# Side-chain swaps in a minibinder against a Vps52 domain protein

The target was a Vps52 C-terminal domain-containing protein from Spermatophyta.

Target sequence: MFSRPKQQTIFLINNYDMILAVLKEAGTEGGKTQLQFEELLKSNTTVFVEELLLEHFNDLIRFVKTRAGEETSSSSERPVTVNEVEPLVKDFASRWKGTIEVMHKDVITSFSNFLCGMEILKAALTQLLLYYTRLSDCIKRIGGGSALNKELVSISSIMYEIKKYSRTF

Starting binder: NSDEADRLALEAFLLMLEIESMLRRGPSEEELDEVIELMERYFEVFEEYIEVNDEDMDEAEAKMKEVFTENPEKFEEALEELRRRRR

The two are predicted to dock like this:
């Protein structure tokens, strides 16, 4: 769920992208105003990407952020177990391709500049790959995690699916 | 040509190892851009590997992983090449 209305974030991204295009056409590249709008576009894109991922992969992301992050800040009194991660692995394996397709359609219908939308989708799918890699790495370190190896989606499979959506030209 | 296929398999394998290493480290914003660049290079090499071997993607990937995971000499060669590239 978005921290503010999703359509507001989409509106801001579309407008900042359009403003930057106008500034480049007018020959004001590299100016202070252009840099300000570049930062606004970047920050709103980062927000959109993270919230879009939380909308579709909430449980995965919450696990990675809480369990992996806490391992380094304090001694782990309860090690991660196979039973804890098994639902995440199975859910991802069954839903990941269809969910990426939904995200793709959402992005291409949201952003008026097709190239802007494609960059946002690429960023979102790359961040998803990062989250999934952390889950996969966690599983390699837990006792009994090898039992889940057959159910893990390979990183190359995810990368190939990402390529399918990022190469439309 | 089996020599060309072996070269492509090694290059694809090294790229995947580098990508996985970067992802596991928790890449910075700049390193995410590098991961994307490496992914593009991986697919260029891997598509050529598929053409040379006339195989589908799943079979080619499984074969590539089998060569390097079930052959200790080839795996050690790949690790040594990775270390050399990082210098």
């Amino acid at each position: 769920m978005f921290s503010r209305p999703k359509q507001q974030t989409i509106f801001l991204i579309n407008n900042y992208d359009m403003i930057l295009a106008v500034l480049k056409e007018a020959g004001t590249e590299g100016g202070k105003t252009q840099l300000q709008f570049e930062e606004l576009l970047k920050s709103n894109t980062t927000v959109f990407v993270e919230e879009l991922l939380l909308e579709h992969f909430n449980d995965l992301i919450r696990f990675v952020k809480t369990r992996a992050g806490e391992e380094t800040s304090s001694s782990s009194e309860r090690p991660v177990t196979v039973n804890e991660v098994e639902p995440l692995v199975k859910d991802f394996a069954s839903r990941w391709k269809g969910t990426i397709e939904v995200m793709h359609k959402d992005v291409i219908t949201s952003f008026s500049n097709f190239l802007c939308g494609m960059e946002i989708l690429k960023a979102a799918l790359t961040q998803l790959l990062l989250y999934y890699t952390r889950l996969s790495d966690c599983i390699k370190r837990i006792g009994g995690g090898s039992a889940l190896n057959k159910e893990l989606v390979s990183i190359s499979s995810i990368m190939y699916e990402i390529k399918k959506y990022s190469r439309t030209f | 040509n089996s020599d060309e296929a072996d070269r492509l398999a090694l290059e694809a394998f090294l790229l995947m190892l580098e990508i996985e290493s970067m992802l596991r480290r928790g890449p910075s914003e700049e390193e995410l851009d590098e991961v994307i660049e490496l992914m593009e290079r991986y697919f260029e090499v891997f598509e050529e590997y598929i053409e040379v071997n006339d195989e589908d993607m799943d079979e080619a990937e499984a074969k590539m992983k089998e060569v390097f995971t079930e052959n200790p000499e080839k795996f050690e060669e790949a690790l040594e090449e990775l270390r050399r590239r990082r210098r």

Nothing was measured in the lab: all structures and outcomes are computational predictions.

## Along the binder's three helices

Per the model, the binder swaps E18Q/E37D probably left recognition of the target unchanged. They removed a charge from helix 1 and shortened an acidic side chain in helix 2. Neither this mutant nor the start had a reliable binding pose, and the start remained the best design so far.

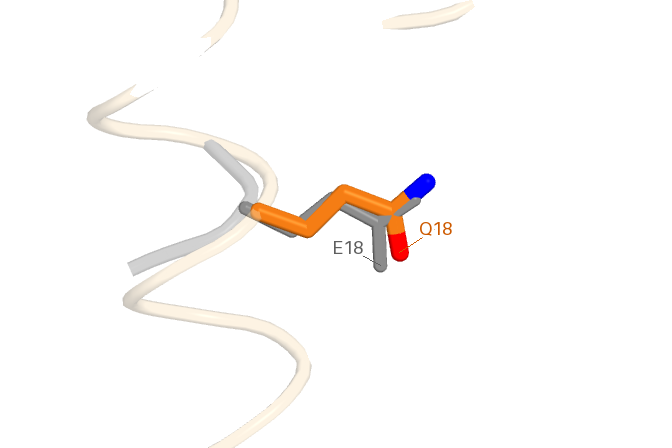
E18Q, with no target residue close enough to draw; close-ups show old side chains in gray, new ones in orange and target residues in blue. Only one of the repeated predictions is pictured each time, with dashes for its possible hydrogen bonds; a bond that most other predictions lack is treated as absent in the text.

The predicted change in binding for L23W/L32Q was a decrease. A leucine in helix 1 became a bulky aromatic and one in helix 2 became polar. With the pose still uncertain, no contact could explain the loss.

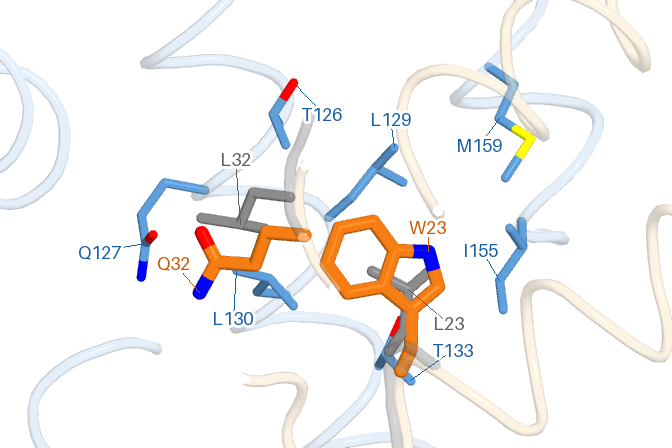
L23W/L32Q with target residues including T126, L129, L130 and T133.

Scoring E20K/E40M suggested poorer binding than the start. The swaps reversed a charge in helix 1 and removed one from helix 2, without settling the binder on the target.

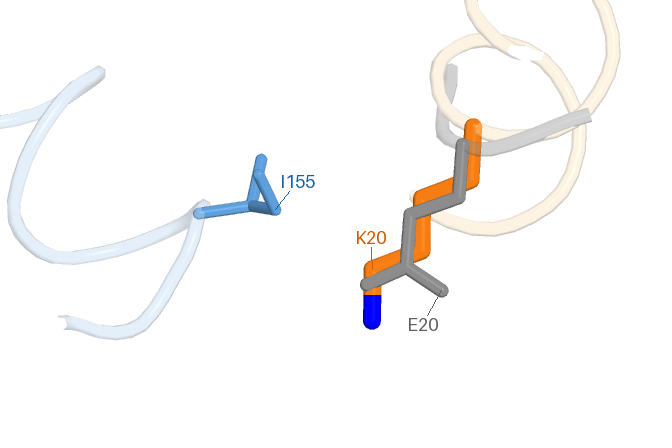
E20K with target I155.

According to the model, L23Q/E61V probably impaired recognition. Helix 1 lost a hydrophobic side chain and helix 3 an acidic one, and the placement remained unresolved.

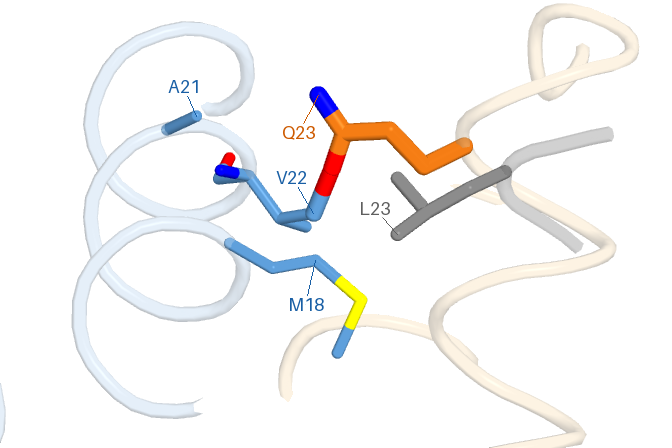
L23Q with target M18, A21 and V22, the old binder overlaid on the new pose.

For L23I/E47R, computed binding fell. Isoleucine kept position 23 hydrophobic but branched closer to the backbone, while arginine reversed a charge in helix 2. No dependable contacts distinguished their effects.

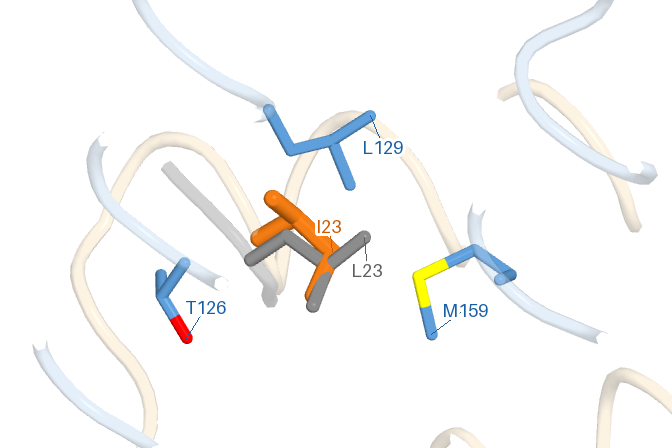
L23I with target T126, L129 and M159, the old binder overlaid on the new pose.

Evaluating R24K/E47K pointed to weaker predicted binding. Position 24 in helix 1 stayed positive and position 47 again turned positive. Both charge reversals at 47 thus came in poorer mutants, though neither was tested alone or had a trustworthy pose.

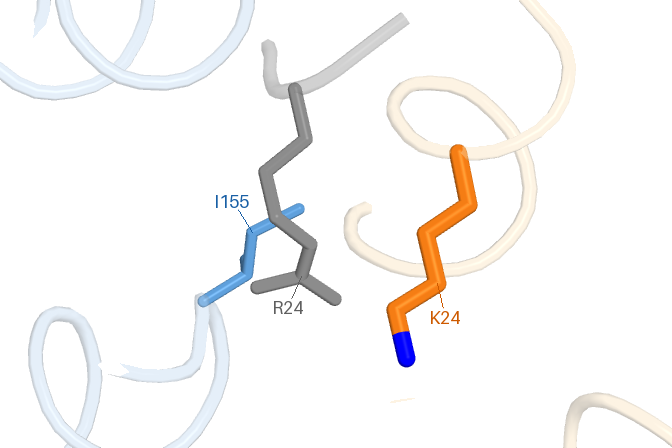
R24K with target I155, the old binder overlaid on the new pose.

In the model, E20K/F43L probably weakened recognition. The charge reversal at 20 was paired this time with the loss of an aromatic ring from helix 2, and the binding mode stayed undefined.

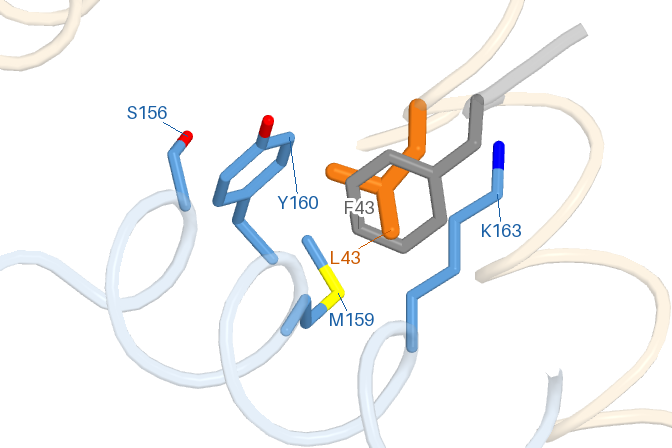
F43L with target S156, M159, Y160 and K163.

The expected effect of F43A/M57I was a drop in binding. Alanine removed nearly all of side chain 43, and isoleucine replaced a flexible methionine in helix 3. Again, no firm pose was available to interpret.

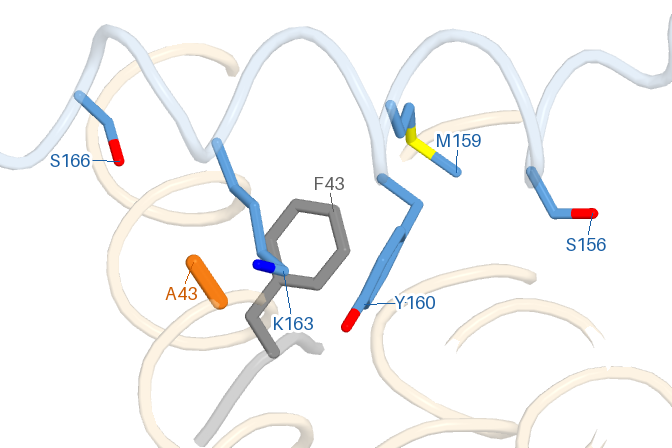
F43A with target S156, M159, Y160, K163 and S166.

Scoring L23Y/E61L indicated poorer binding. The mutant placed a large aromatic in helix 1 and a hydrophobic residue in helix 3, yet found no convincing position on the target.

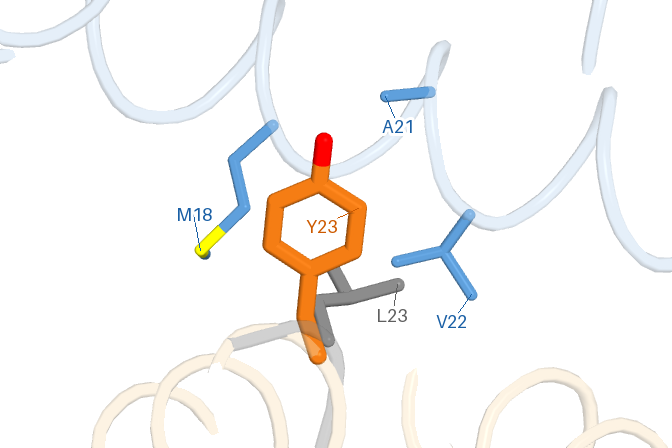
L23Y with target M18, A21 and V22, the old binder overlaid on the new pose.

Per the model, I19V/L23Y probably impaired recognition as well. Tyrosine now sat one helical turn from a shortened side chain at 19, and the pose was still unreliable. Every replacement of binder L23 had come in a poorer mutant, always alongside another swap, and the start remained the best design so far.

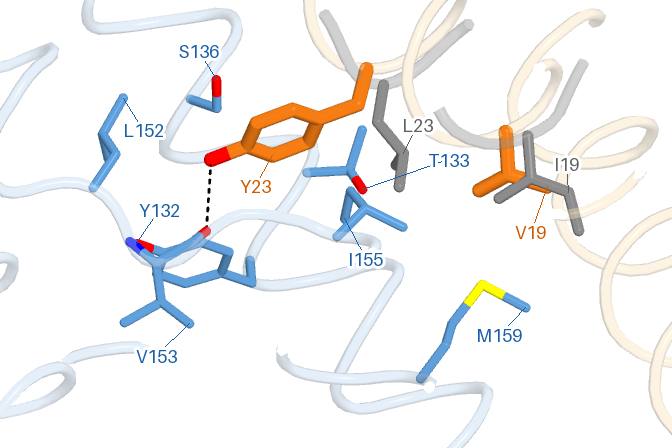
I19V/L23Y with target residues including T133, I155 and M159, the old binder overlaid on the new pose.

## Binder positions 24 and 36 and the target helix around T133

The predicted change for R24I/D54G was a large increase in binding. A defined pose emerged in which binder I24 packed against target T133 and D137, while G54, in a binder loop, made no consistent target contact. A compact hydrophobic side chain may suit this spot because it can lie against the threonine methyl group without bringing positive charge near target R134 and K140. Glycine could also have helped by allowing the loop a different conformation, so neither swap could be credited alone. This mutant became the best design so far.

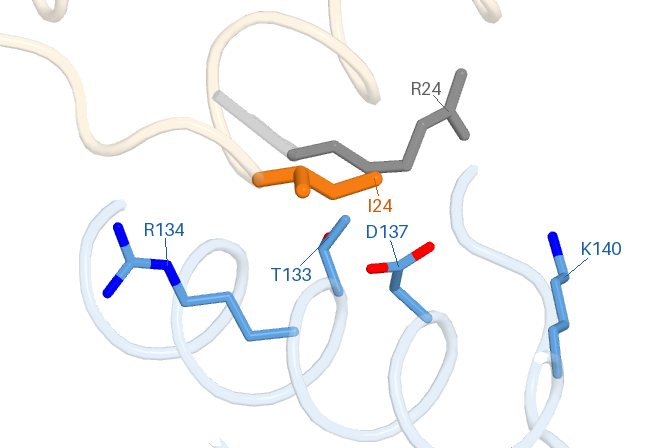
R24I with target T133, R134, D137 and K140.

Scoring M16L/I36Y suggested better binding still. In helix 1, binder M16 had only grazed target S156, and L16 grazed both S156 and M159. In helix 2, binder I36 had packed against target K122 and F169, whereas Y36 packed against K122 and T126 and hydrogen-bonded to T126.

Tyrosine plausibly suited this partly polar patch by offering a ring for the lysine's aliphatic stem and a hydroxyl for the threonine, although a contribution from L16 could not be excluded. Both swaps were carried forward with R24I/D54G as the best design so far.

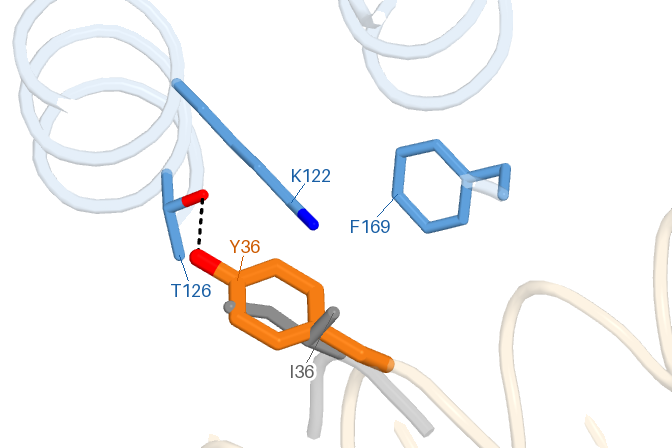
I36Y with target K122, T126 and F169.

According to the model, I24R/M39I probably impaired recognition severely. Binder I24 had packed against target T133 and D137 and made a backbone hydrogen bond to R134. The restored arginine formed a salt bridge with D137, but lost the T133 and R134 contacts and lay near the like charge of target K140. In helix 2, binder M39 had reached target M159 and I162, while the shorter I39 reached only M159.

Elsewhere, binder Y42 lost its hydrogen bond to target S156, F46 its packing on target Y160, and E47 its hydrogen bond to Y160. Binder E61 gained a hydrogen bond to S156. The new polar contacts apparently did not make up for the losses, which either swap could have caused.

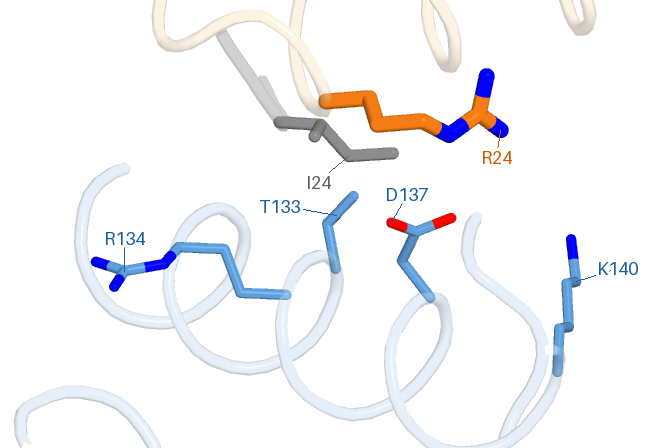
I24R with target T133, R134, D137 and K140.

## Binder helix 2 and its neighbors

For E29Y/M39Q, computed binding fell steeply from the best design so far. Binder E29, early in helix 2, had formed a salt bridge with target K42, and tyrosine kept only packing against that lysine. Q39, like I39, retained target M159 but lost I162. Binder L16 gained contact with target I155, while Y36 lost its hydrogen bond to target T126.

The two replacements at 39 suggested that a side chain must be both long and nonpolar to span M159 and I162, though here the missing salt bridge may have mattered as much.

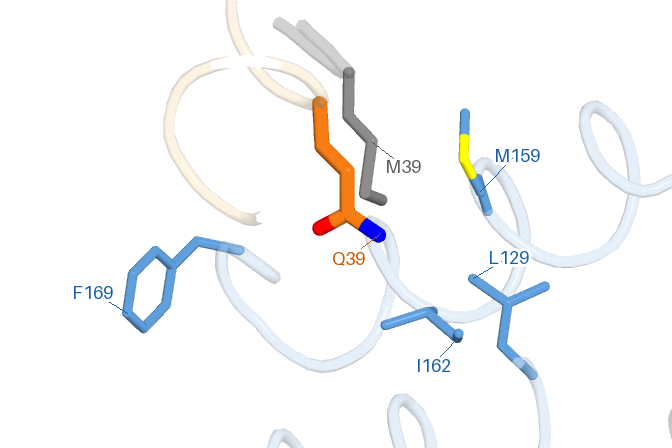
M39Q with target L129, M159, I162 and F169.

Evaluating P27V/D58S pointed to much weaker predicted binding. Both proline and valine, in the loop before helix 2, only brushed target L130. Binder D58 in helix 3 had skimmed target S157, and serine made no lasting contact.

These marginal contacts did not explain so large a loss. Farther away, binder M39 lost target I162, and E47 lost both its packing and its hydrogen bond with target Y160. The original residues may have helped hold the binder's helices in position.

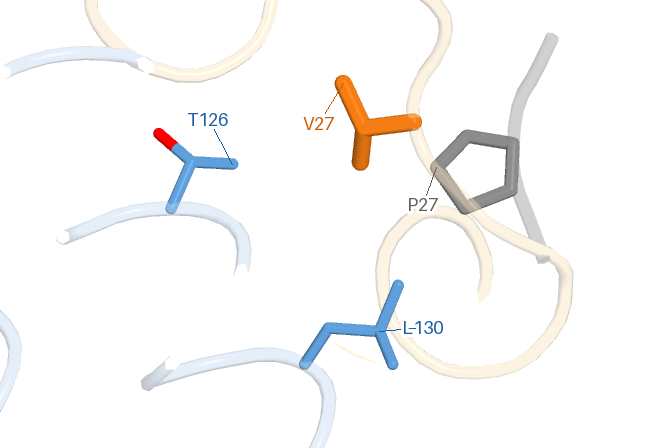
P27V with target T126 and L130.

In the model, L23Q/Y36W probably weakened recognition greatly. Binder L23 had packed against target L129, L130 and T133, whereas glutamine kept only T133, consistent with a polar amide fitting poorly against two leucines. W36 retained target K122 but gave up the packing and hydrogen bond that tyrosine had with T126, contacting target I162 and S166 instead.

The pose also shifted. Binder L32 and V35 came against target T126, and V35 against L130, while binder I19 lost target M159 and I24 lost its packing on T133 and D137. Either the missing leucine or the larger ring might have displaced helix 1.

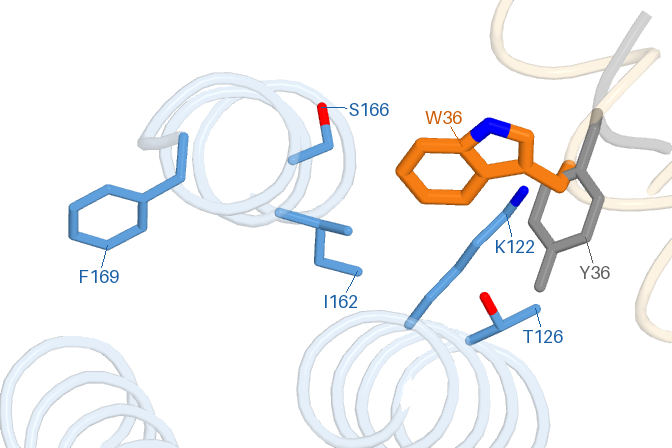
Y36W with target K122, T126, I162, S166 and F169.

The expected effect of I19S/Y42E was a large drop in binding. Binder I19 in helix 1 and Y42 in helix 2 had both packed against target M159, and Y42 had also packed against and hydrogen-bonded to S156. With serine and glutamate in their place, the binder no longer had a reliable pose. Removing two nonpolar partners of the same methionine was a likely cause, though their shares could not be separated.

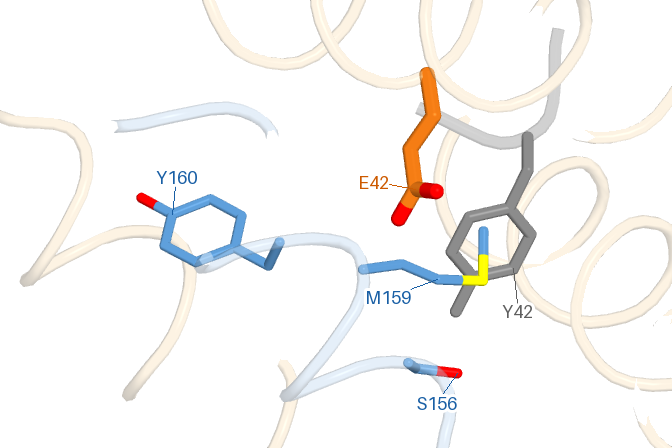
Y42E with target S156, M159 and Y160.

## What the predictions favor at this interface

The best design overall carried M16L/R24I/I36Y/D54G. It was predicted to bind far better than the start, with a confidently modelled interface.

Final binder: NSDEADRLALEAFLLLLEIESMLIRGPSEEELDEVYELMERYFEVFEEYIEVNGEDMDEAEAKMKEVFTENPEKFEEALEELRRRRR

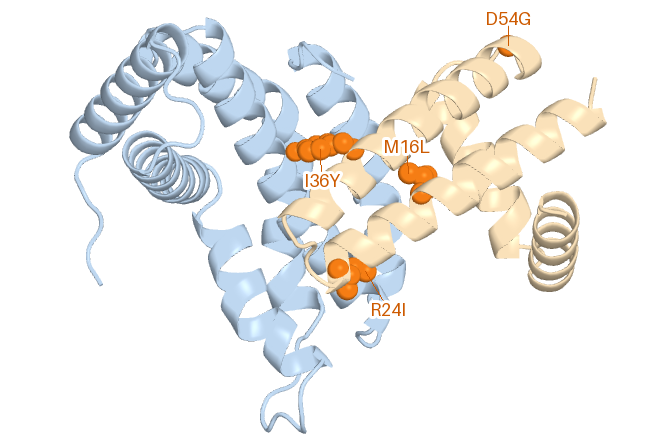
The final complex, with the target in pale blue, the binder in pale orange and side chains that differ from the start as orange spheres.

Because the swaps came in pairs, preferences at single positions were inferences, and some rested only on contacts in the final model.

The predictions favored hydrophobic and aromatic cover for the target helix bearing M159 and Y160. Binder I19, M39, Y42 and F43 surrounded target M159, with the long methionine also reaching I162. Binder F43, F46 and M57 packed against target Y160, and E20 lay against target I155. On the other main target helix, the predictions favored leucine at binder position 23, against L129, L130 and T133, and a compact nonpolar isoleucine at 24, against T133 and D137.

Polar groups were favored where they had specific partners. The binder's tyrosines at 36 and 42 combined packing with hydrogen bonds to target T126 and S156, respectively. Binder E29 paired with target K42, E47 with K163 and Y160, and E61 with S154.

The predictions argued against small or polar residues at binder positions 19, 23 and 39, against losing the rings at 42 and 43, and against tryptophan at 36. They also disfavored positive charge at 20, 24 and 47 and removal of the acid at 29. Binder P27 and D58 appeared worth retaining despite their marginal contacts, as did the G54 and L16 that accompanied the predicted gains.